Interviewer: What surface of the target does this binder cover?

Designer: A largely hydrophobic patch on an SRPBCC family protein, formed by a helical stretch and nearby loops. The minibinder lays two helices across it. Every structure and outcome here is computed, not measured.

Interviewer: The target sequence is: MTSQNPAAHPDVQFCLEGVGVAEPSWKTLIVTATADSPADPQDVWALWSDLGSWPSWSPLHEGAEWTGPPGFAAGATFDQTLRLGFPAGTTTDHVTVGIAESARRVSWSGDVNGVRSCHLWTFNARVGGGTRIGNTEVFDGTVIGLTKPMIAPRWRRQFQQAVDTLASRAAQARR

The starting binder is: RRIAVMTDEEKQELQERLDVRFEEHVEEAGANGDDPDEEPDDSELWEIFQTALEEVLEEMERER

Structure prediction before any mutation:
């Protein structure tokens, strides 16, 4: 029997650390999604790392663009515009990249109006070929706790749609 | 102010009551609209949320 504790997932543990939380609480929201693509990690990365393409596969994104030299590296910065819906509406977040390991993982953290967040993307090579794409975000804050039951199913669905679409596009783009 | 001094148990109770109250108000708003298939937009949801939050906080305060 497999464990059903989402907090045990390594990507979730990474982001719990990123928001400074040892154990999830009433105000902690964990959103994670995975999808498998037959494309190898470099092919997935080529699509993923193009910020301008994010609205074409991520339902939450209206746009994303570098605010400094382009390219995922620790300390790189970009703005992303998100259709979050209730309660935040459409927001533009200024992001500073934390960890950037080309075709393996990228993370960034935020602390905006009392909501701490950590977002982690992973691109794990599968035995036998292809990539397991991971998309994990942890949010922690009072407004998250108050709205979590209302928003979590929608955000989980949108994160899953993003990885499914990315996986499919990467498969179609390779030849 | 009021939420910041609550215990963890009180915050959990607030979250649970608020979820129920919010759903009740969303359903009521749909039933009272001119187009019953039209769902509230984000601004309407925020107003409903603030109303629900204040009602639950008042109820919990009275129970102390």
């Amino acid at each position: 029997m497999t464990s059903q504790n989402p907090a045990a997932h390594p990507d979730v543990q990474f982001c719990l650390e990123g928001v400074g939380v040892a154990e999830p609480s009433w105000k902690t929201l964990i959103v994670t999604a995975t999808a498998d693509s037959p494309a190898d990690p470099q092919d997935v990365w080529a699509l993923w790392s193009d910020l301008g393409s994010w609205p074409s596969w991520s339902p939450l994104h209206e746009g994303a663009e570098w605010t400094g030299p382009p390219g995922f590296a620790a300390g790189a910065t970009f703005d992303q515009t998100l259709r979050l819906g209730f309660p935040a509406g459409t927001t533009t977040d200024h992001v500073t990249v934390g960890i950037a390991e080309s075709a393996r993982r990228v993370s960034w953290s935020g602390d905006v109006n009392g909501v701490r967040s950590c977002h982690l993307w992973t691109f794990n090579a599968r035995v036998g070929g292809g990539t397991r794409i991971g998309n994990t975000e942890v949010f922690d804050g009072t407004v998250i706790g108050l709205t979590k039951p209302m928003i979590a199913p929608r955000w989980r669905r949108q994160f899953q749609q993003a990885v499914d679409t990315l996986a499919s596009r990467a498969a179609q783009a390779r030849r | 102010r009021r939420i910041a001094v609550m215990t963890d148990e009180e915050k959990q109770e607030l979250q649970e009551r608020l979820d129920v109250r919010f759903e009740e108000h969303v359903e009521e708003a749909g039933a009272n609209g001119d187009d019953p298939d039209e769902e509230p937009d984000d601004s309407e949801l925020w107003e409903i949320f603030q109303t629900a939050l204040e009602e639950v906080l008042e109820e919990m305060e009275r129970e102390r």

How does a candidate rank with methionine in place of the binder's Lys11, arginine in place of Leu18 and tryptophan in place of Phe22? On the target, Lys11 touches Trp26, Leu18 meets Leu146 and Met150, and Phe22 meets Phe86 and Met150.

Designer: Far below the start in predicted binding, with no reliable placement on the target. A buried charge and an oversized ring could each disrupt this greasy patch.

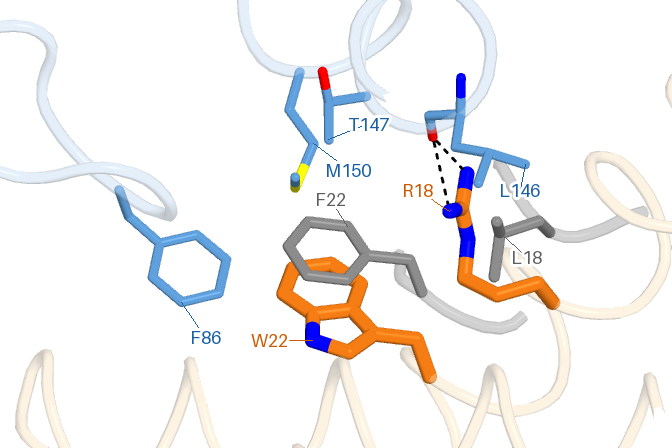
Arginine in place of Leu18 and tryptophan in place of Phe22, with old side chains gray, new ones orange, and target Phe86, Leu146, Thr147 and Met150 blue. Dashes in these pictures mark polar contacts in a single prediction; only those that persist from model to model count as bonds in the text.

Interviewer: Would it hold more firmly with methionine in place of Glu23 and serine in place of both Asp41 and Glu47? None has a steady target contact.

Designer: No, less firmly, the prediction says, and the pose becomes uncertain. The contacts don't explain why.

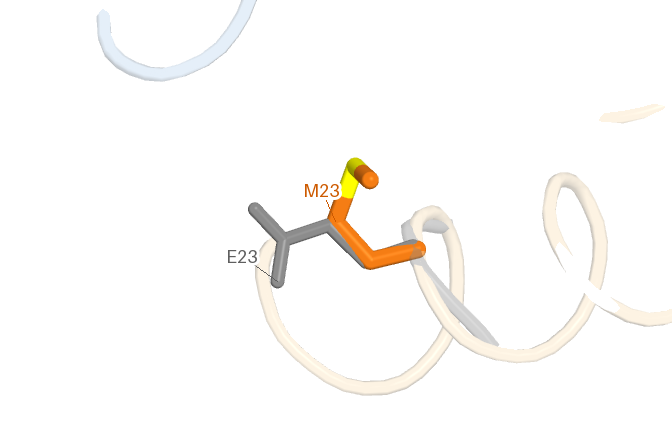
Methionine in place of Glu23, overlaid on the earlier pose, with no target residue close enough to draw.

Interviewer: Would phenylalanine in place of Asp19, which rests against target Pro149, tighten or loosen the grip?

Designer: Tighten it greatly, in the model. The ring keeps target Pro149 and also reaches Met150. Those nonpolar side chains probably suit an aromatic ring much better than a carboxylate, which is costly to strip of water. This becomes the current lead.

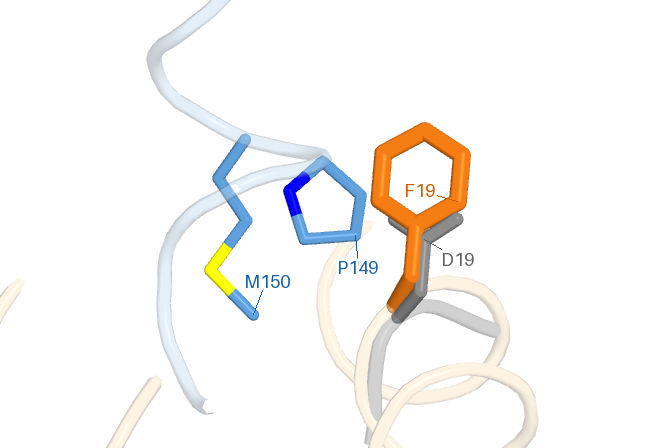
Phenylalanine in place of Asp19, beside target Pro149 and Met150.

Interviewer: Could serine in place of Arg1, valine in place of Ile3 and proline in place of Phe19 boost binding? Arg1 has no steady partner, Ile3 touches target Leu146, and Phe19 covers target Pro149 and Met150.

Designer: No, predicted binding falls sharply, and no dependable pose emerges. I suspect proline, which removes the ring and breaks backbone hydrogen bonding within the first helix.

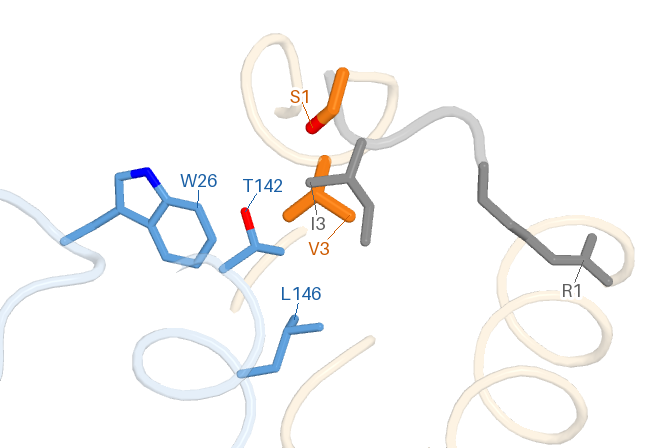
Valine in place of Ile3 and serine in place of Arg1, with target Trp26, Thr142 and Leu146.

Interviewer: Where does a candidate rank with lysine in place of Leu18, isoleucine in place of Phe22 and tryptophan in place of Phe49? All three originals touch target Met150, and Phe49 also meets target Phe86, Leu146 and Thr147.

Designer: Far below the current lead, as computed, with its placement unresolved. Adding a charge while reshaping both rings probably spoils the hydrophobic cluster.

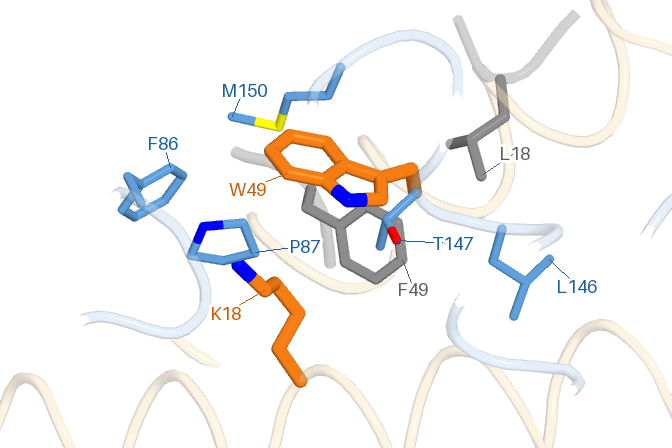
Tryptophan in place of Phe49 and lysine in place of Leu18, with target Phe86, Pro87, Leu146, Thr147 and Met150.

Interviewer: Would the hold be firmer with glutamate in place of Asp8, tyrosine in place of Gln12 and aspartate in place of Glu58? Only Gln12 reaches the target, grazing Trp26.

Designer: Yes, it is predicted to be firmer. Tyr12 lies against target Trp26 and hydrogen bonds to its backbone, Glu8 brushes target Ser25 and Trp26, and Asp58 makes no lasting contact. Tyrosine is a plausible contributor, but it isn't isolated. All three edits join the current lead.

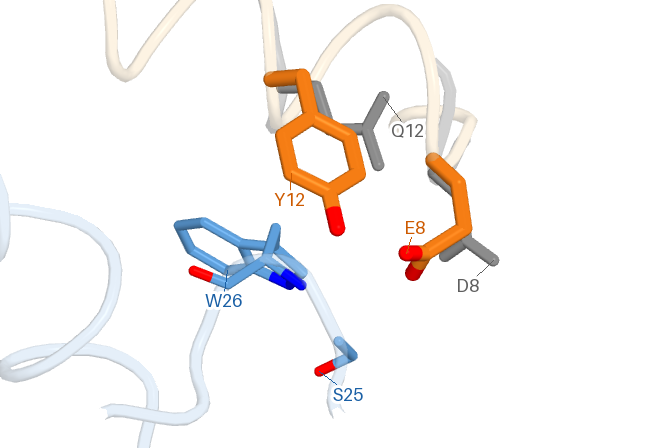
Tyrosine in place of Gln12 and glutamate in place of Asp8, beside target Ser25 and Trp26.

Interviewer: Does serine in place of Asp41 alone, a loop residue without a steady target partner, tighten or loosen the grip?

Designer: Neither, by prediction, so the current lead stays. Serine finds no partner either. That hints that the earlier loss involving this edit owed more to binder positions 23 or 47.

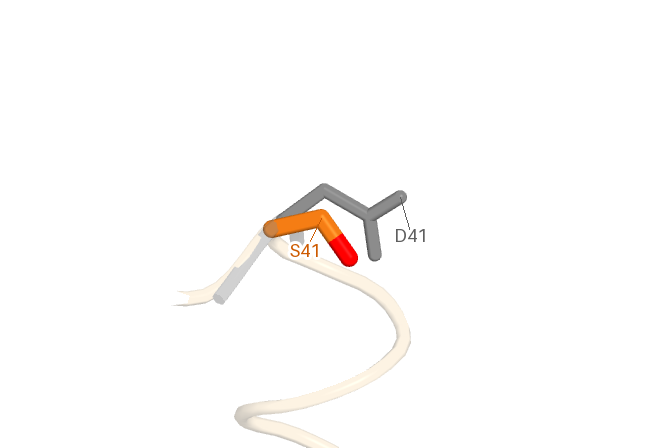
Serine in place of Asp41, with no target residue close enough to draw.

Interviewer: Could asparagine in place of Arg1 and lysine in place of Gly30, both off the interface, boost binding?

Designer: Yes, predicted binding improves, and both edits enter the current lead. Neither new residue engages the target, so contacts offer no explanation. Lysine may steady the first helix better than flexible glycine does.

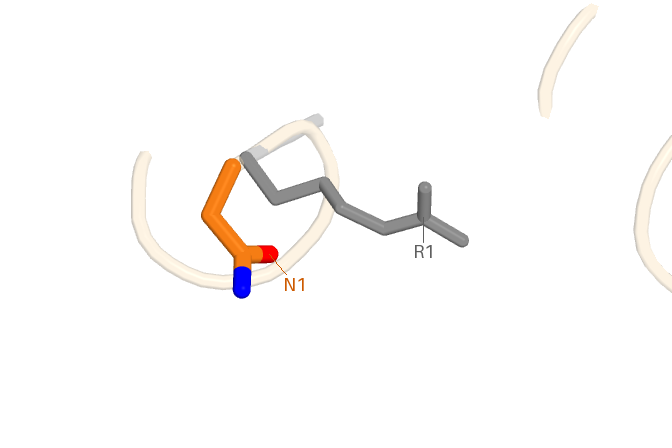
Asparagine in place of Arg1, with no target residue close enough to draw.

Interviewer: How about methionine in place of both Glu8 and Gln15, with glycine in place of Tyr12? Glu8 and Tyr12 sit at target Trp26, while Gln15 hydrogen bonds to the target backbone at Trp26 and Gly145 and touches Pro149. Where does that rank?

Designer: Far below the current lead in the prediction, without a trustworthy pose. Methionine cannot reproduce glutamine's hydrogen bonds, and glycine removes a ring while possibly weakening the helix.

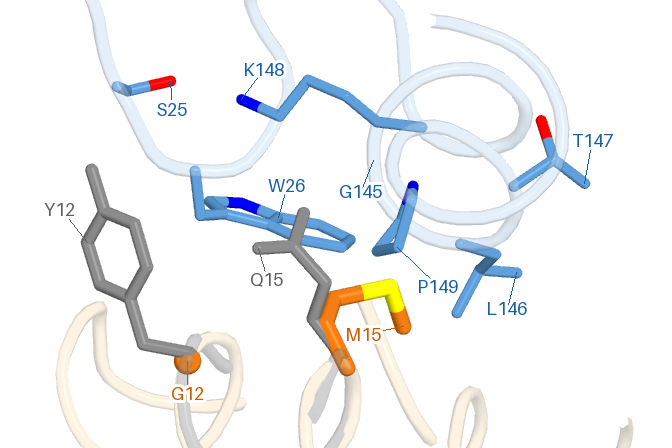
Methionine in place of Gln15 and glycine in place of Tyr12, overlaid on the earlier pose, with target residues including Trp26, Gly145 and Pro149.

Interviewer: Would it hold more firmly with methionine in place of Tyr12, at target Trp26, and isoleucine in place of Trp46, which covers target Phe86 and Pro87?

Designer: No, about as firmly in the model, so neither is kept. Met12 only skims target Trp26, and Ile46 retains just target Phe86. The binder's Asp42 loses its hydrogen bond to that residue's backbone, while Glu8 settles against target Trp26. The lost contacts seem dispensable, or else compensated.

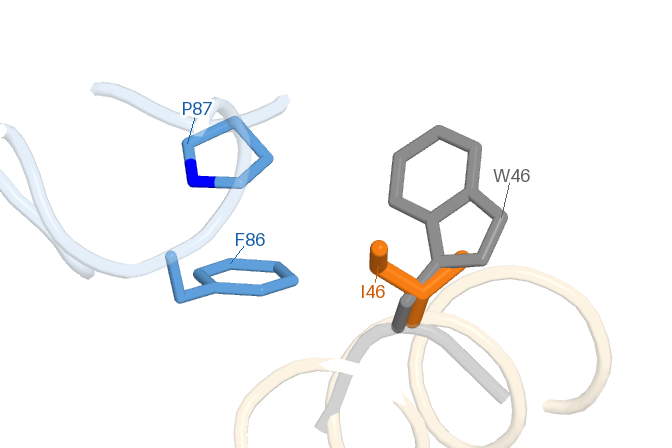
Isoleucine in place of Trp46, beside target Phe86 and Pro87.

Interviewer: Take alanine in place of Leu14, tryptophan in place of Phe19 and arginine in place of Leu45. On the target, Leu14 touches Leu146, Phe19 spans Pro149 and Met150, and Leu45 meets Phe86. Tighter or looser?

Designer: Much looser, as modelled. Trp19 and Arg45 keep the old partners, but Ala14 falls out of contact. The binder's Leu18 also loses target Met150, and Asp42 loses target Gly85 and its bond to Phe86. A gap at position 14 and a charge beside an aromatic patch may both contribute.

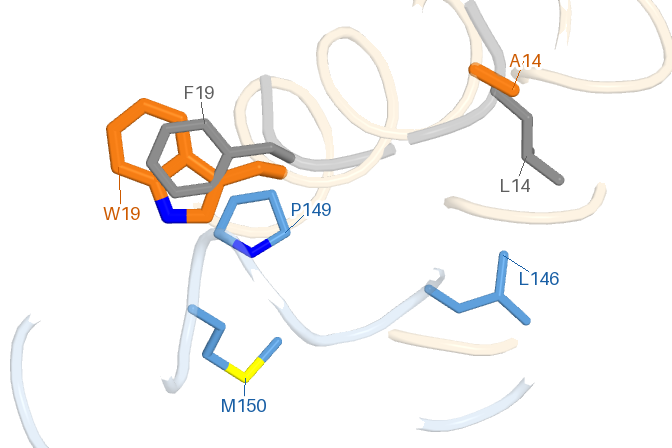
Tryptophan in place of Phe19 and alanine in place of Leu14, with target Leu146, Pro149 and Met150.

Interviewer: Could histidine in place of Glu8, arginine in place of Leu14 and tyrosine in place of Phe49 strengthen binding? Glu8 grazes target Ser25 and Trp26, and the others share target Leu146.

Designer: No, expected binding drops steeply, and the complex has no convincing arrangement. The surface around target Leu146 probably accepts polar groups poorly.

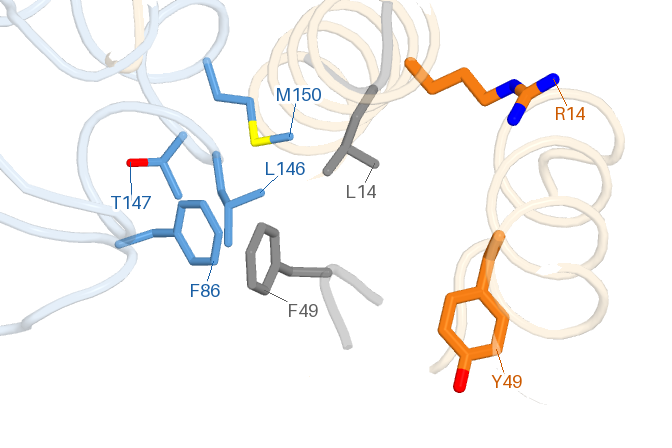
Tyrosine in place of Phe49 and arginine in place of Leu14, overlaid on the earlier pose, with target Phe86, Leu146, Thr147 and Met150.

Interviewer: How do isoleucine in place of Gln15 and glycine in place of Leu18 rank? Gln15 bonds to the target backbone, and Leu18 lies on target Leu146 and Met150.

Designer: Far below the current lead in computed binding, with the pose in doubt. The pair presumably sacrifices both a polar anchor and hydrophobic bulk on neighbouring helical turns.

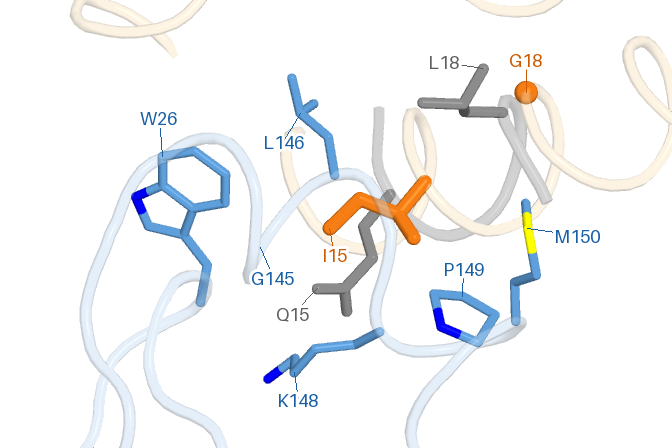
Isoleucine in place of Gln15 and glycine in place of Leu18, with target residues including Trp26, Gly145, Leu146 and Met150.

Interviewer: Would tyrosine in place of Phe49 alone hold more firmly? That ring sits among target Phe86, Leu146, Thr147 and Met150.

Designer: No, far less firmly, by prediction. Tyr49 gains a hydrogen bond to the backbone of target Leu146 but loses Met150. The binder's Leu18 loses that methionine too, and Asp42 gives up target Gly85 and its bond to Phe86. Accommodating the hydroxyl apparently shifts the interface, costing more than the new bond repays.

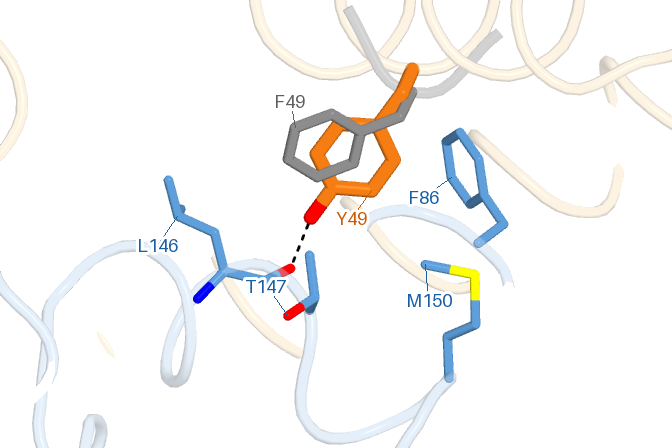
Tyrosine in place of Phe49, among target Phe86, Leu146, Thr147 and Met150.

Interviewer: Consider tyrosine in place of Glu8, glutamine in place of Lys11 and valine in place of Trp46. Glu8 and Lys11 border target Trp26, and Trp46 covers target Phe86 and Pro87. Does the grip tighten or loosen?

Designer: Neither, the model suggests, and the current lead stands. Tyr8 rests on target Ser25 and Trp26, Gln11 touches and hydrogen bonds to that tryptophan, and Val46 keeps only target Phe86. Gains and losses may cancel, or each may matter little.

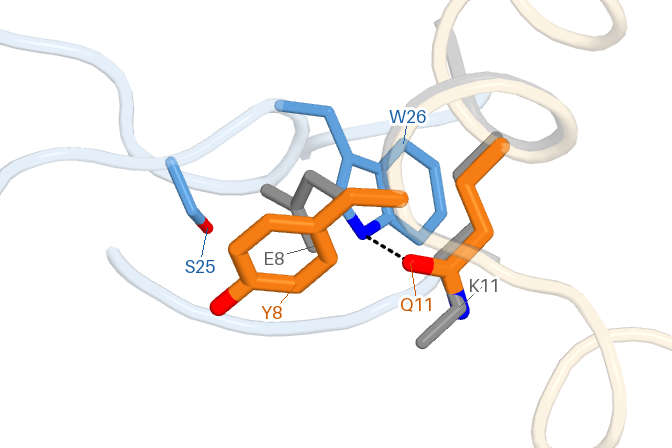
Tyrosine in place of Glu8 and glutamine in place of Lys11, beside target Ser25 and Trp26.

Interviewer: Could tyrosine in place of Phe19 and alanine in place of Phe49 boost binding? Both original rings touch target Met150 and its surroundings.

Designer: No, predicted binding is much weaker. Tyr19 preserves contact with target Pro149 and Met150, but Ala49 scarcely reaches target Phe86, and the binder's Asp42 again loses its contacts. A hollow where Phe49 sat is the likeliest cause.

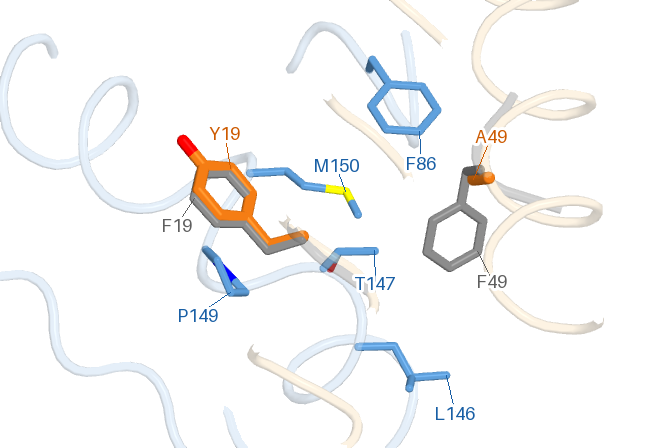
Alanine in place of Phe49 and tyrosine in place of Phe19, with target Phe86, Leu146, Thr147, Pro149 and Met150.

Interviewer: Where does phenylalanine in place of both Tyr12 and Trp46 rank, together with valine in place of Phe19? On the target, Tyr12 meets Trp26, Trp46 meets Phe86 and Pro87, and Phe19 meets Pro149 and Met150.

Designer: Below the current lead, as predicted. Phe12 still touches target Trp26 without the hydrogen bond, Phe46 keeps only target Pro87, and Val19 only target Pro149. Since positions 12 and 46 tolerate other edits, I suspect valine's shorter reach.

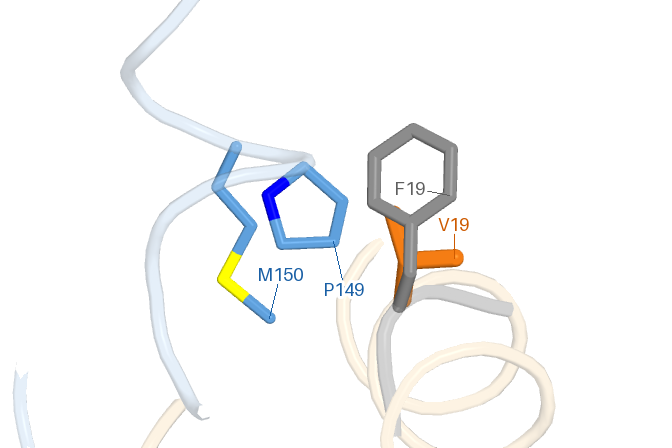
Valine in place of Phe19, beside target Pro149 and Met150.

Interviewer: Would valine in place of Ile3 alone hold more firmly? In the current lead, Ile3 touches target Trp26 and Leu146.

Designer: No, the computed hold is about the same, and the edit isn't kept. Val3 retains target Trp26 but loses Leu146, apparently a minor contact. That supports suspecting proline in the earlier candidate containing this valine.

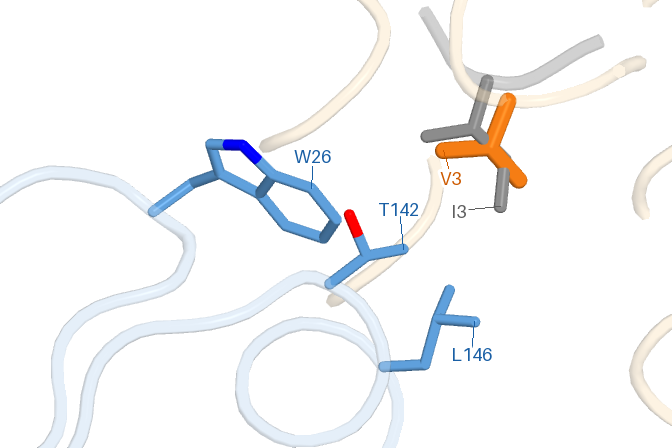
Valine in place of Ile3, with target Trp26, Thr142 and Leu146.

Interviewer: Which design is best overall?

Designer: The one carrying Asn1, Glu8, Tyr12, Phe19, Lys30 and Asp58. It is predicted to bind far better than the start, with a confidently modelled interface.

Its sequence is: NRIAVMTEEEKYELQERLFVRFEEHVEEAKANGDDPDEEPDDSELWEIFQTALEEVLDEMERER

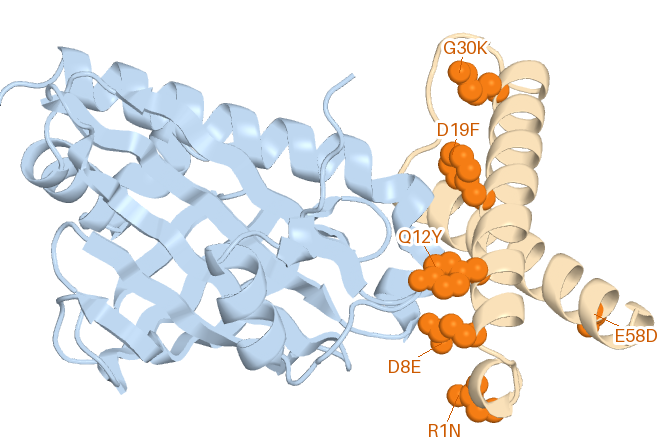
The whole final complex, with the target pale blue, the binder pale orange and side chains that differ from the start as orange spheres.

Interviewer: What does this target want from a binder?

Designer: The predictions favor close hydrophobic cover over target Phe86, Leu146, Pro149 and Met150. The clearest evidence is for phenylalanine at binder positions 19 and 49. The binder's Leu14, Leu18, Phe22 and Leu45 complete that surface, and Gln15 supplies hydrogen bonds to the target backbone, though their importance is inferred from combined edits.

At the edges, the binder's Tyr12 suits target Trp26 but seems replaceable, and binder positions 3 and 46 accept smaller nonpolar side chains. The predictions argue against charges in the hydrophobic cluster, proline or glycine along the first helix's binding face, and either shrinking Phe49 or adding a hydroxyl to it.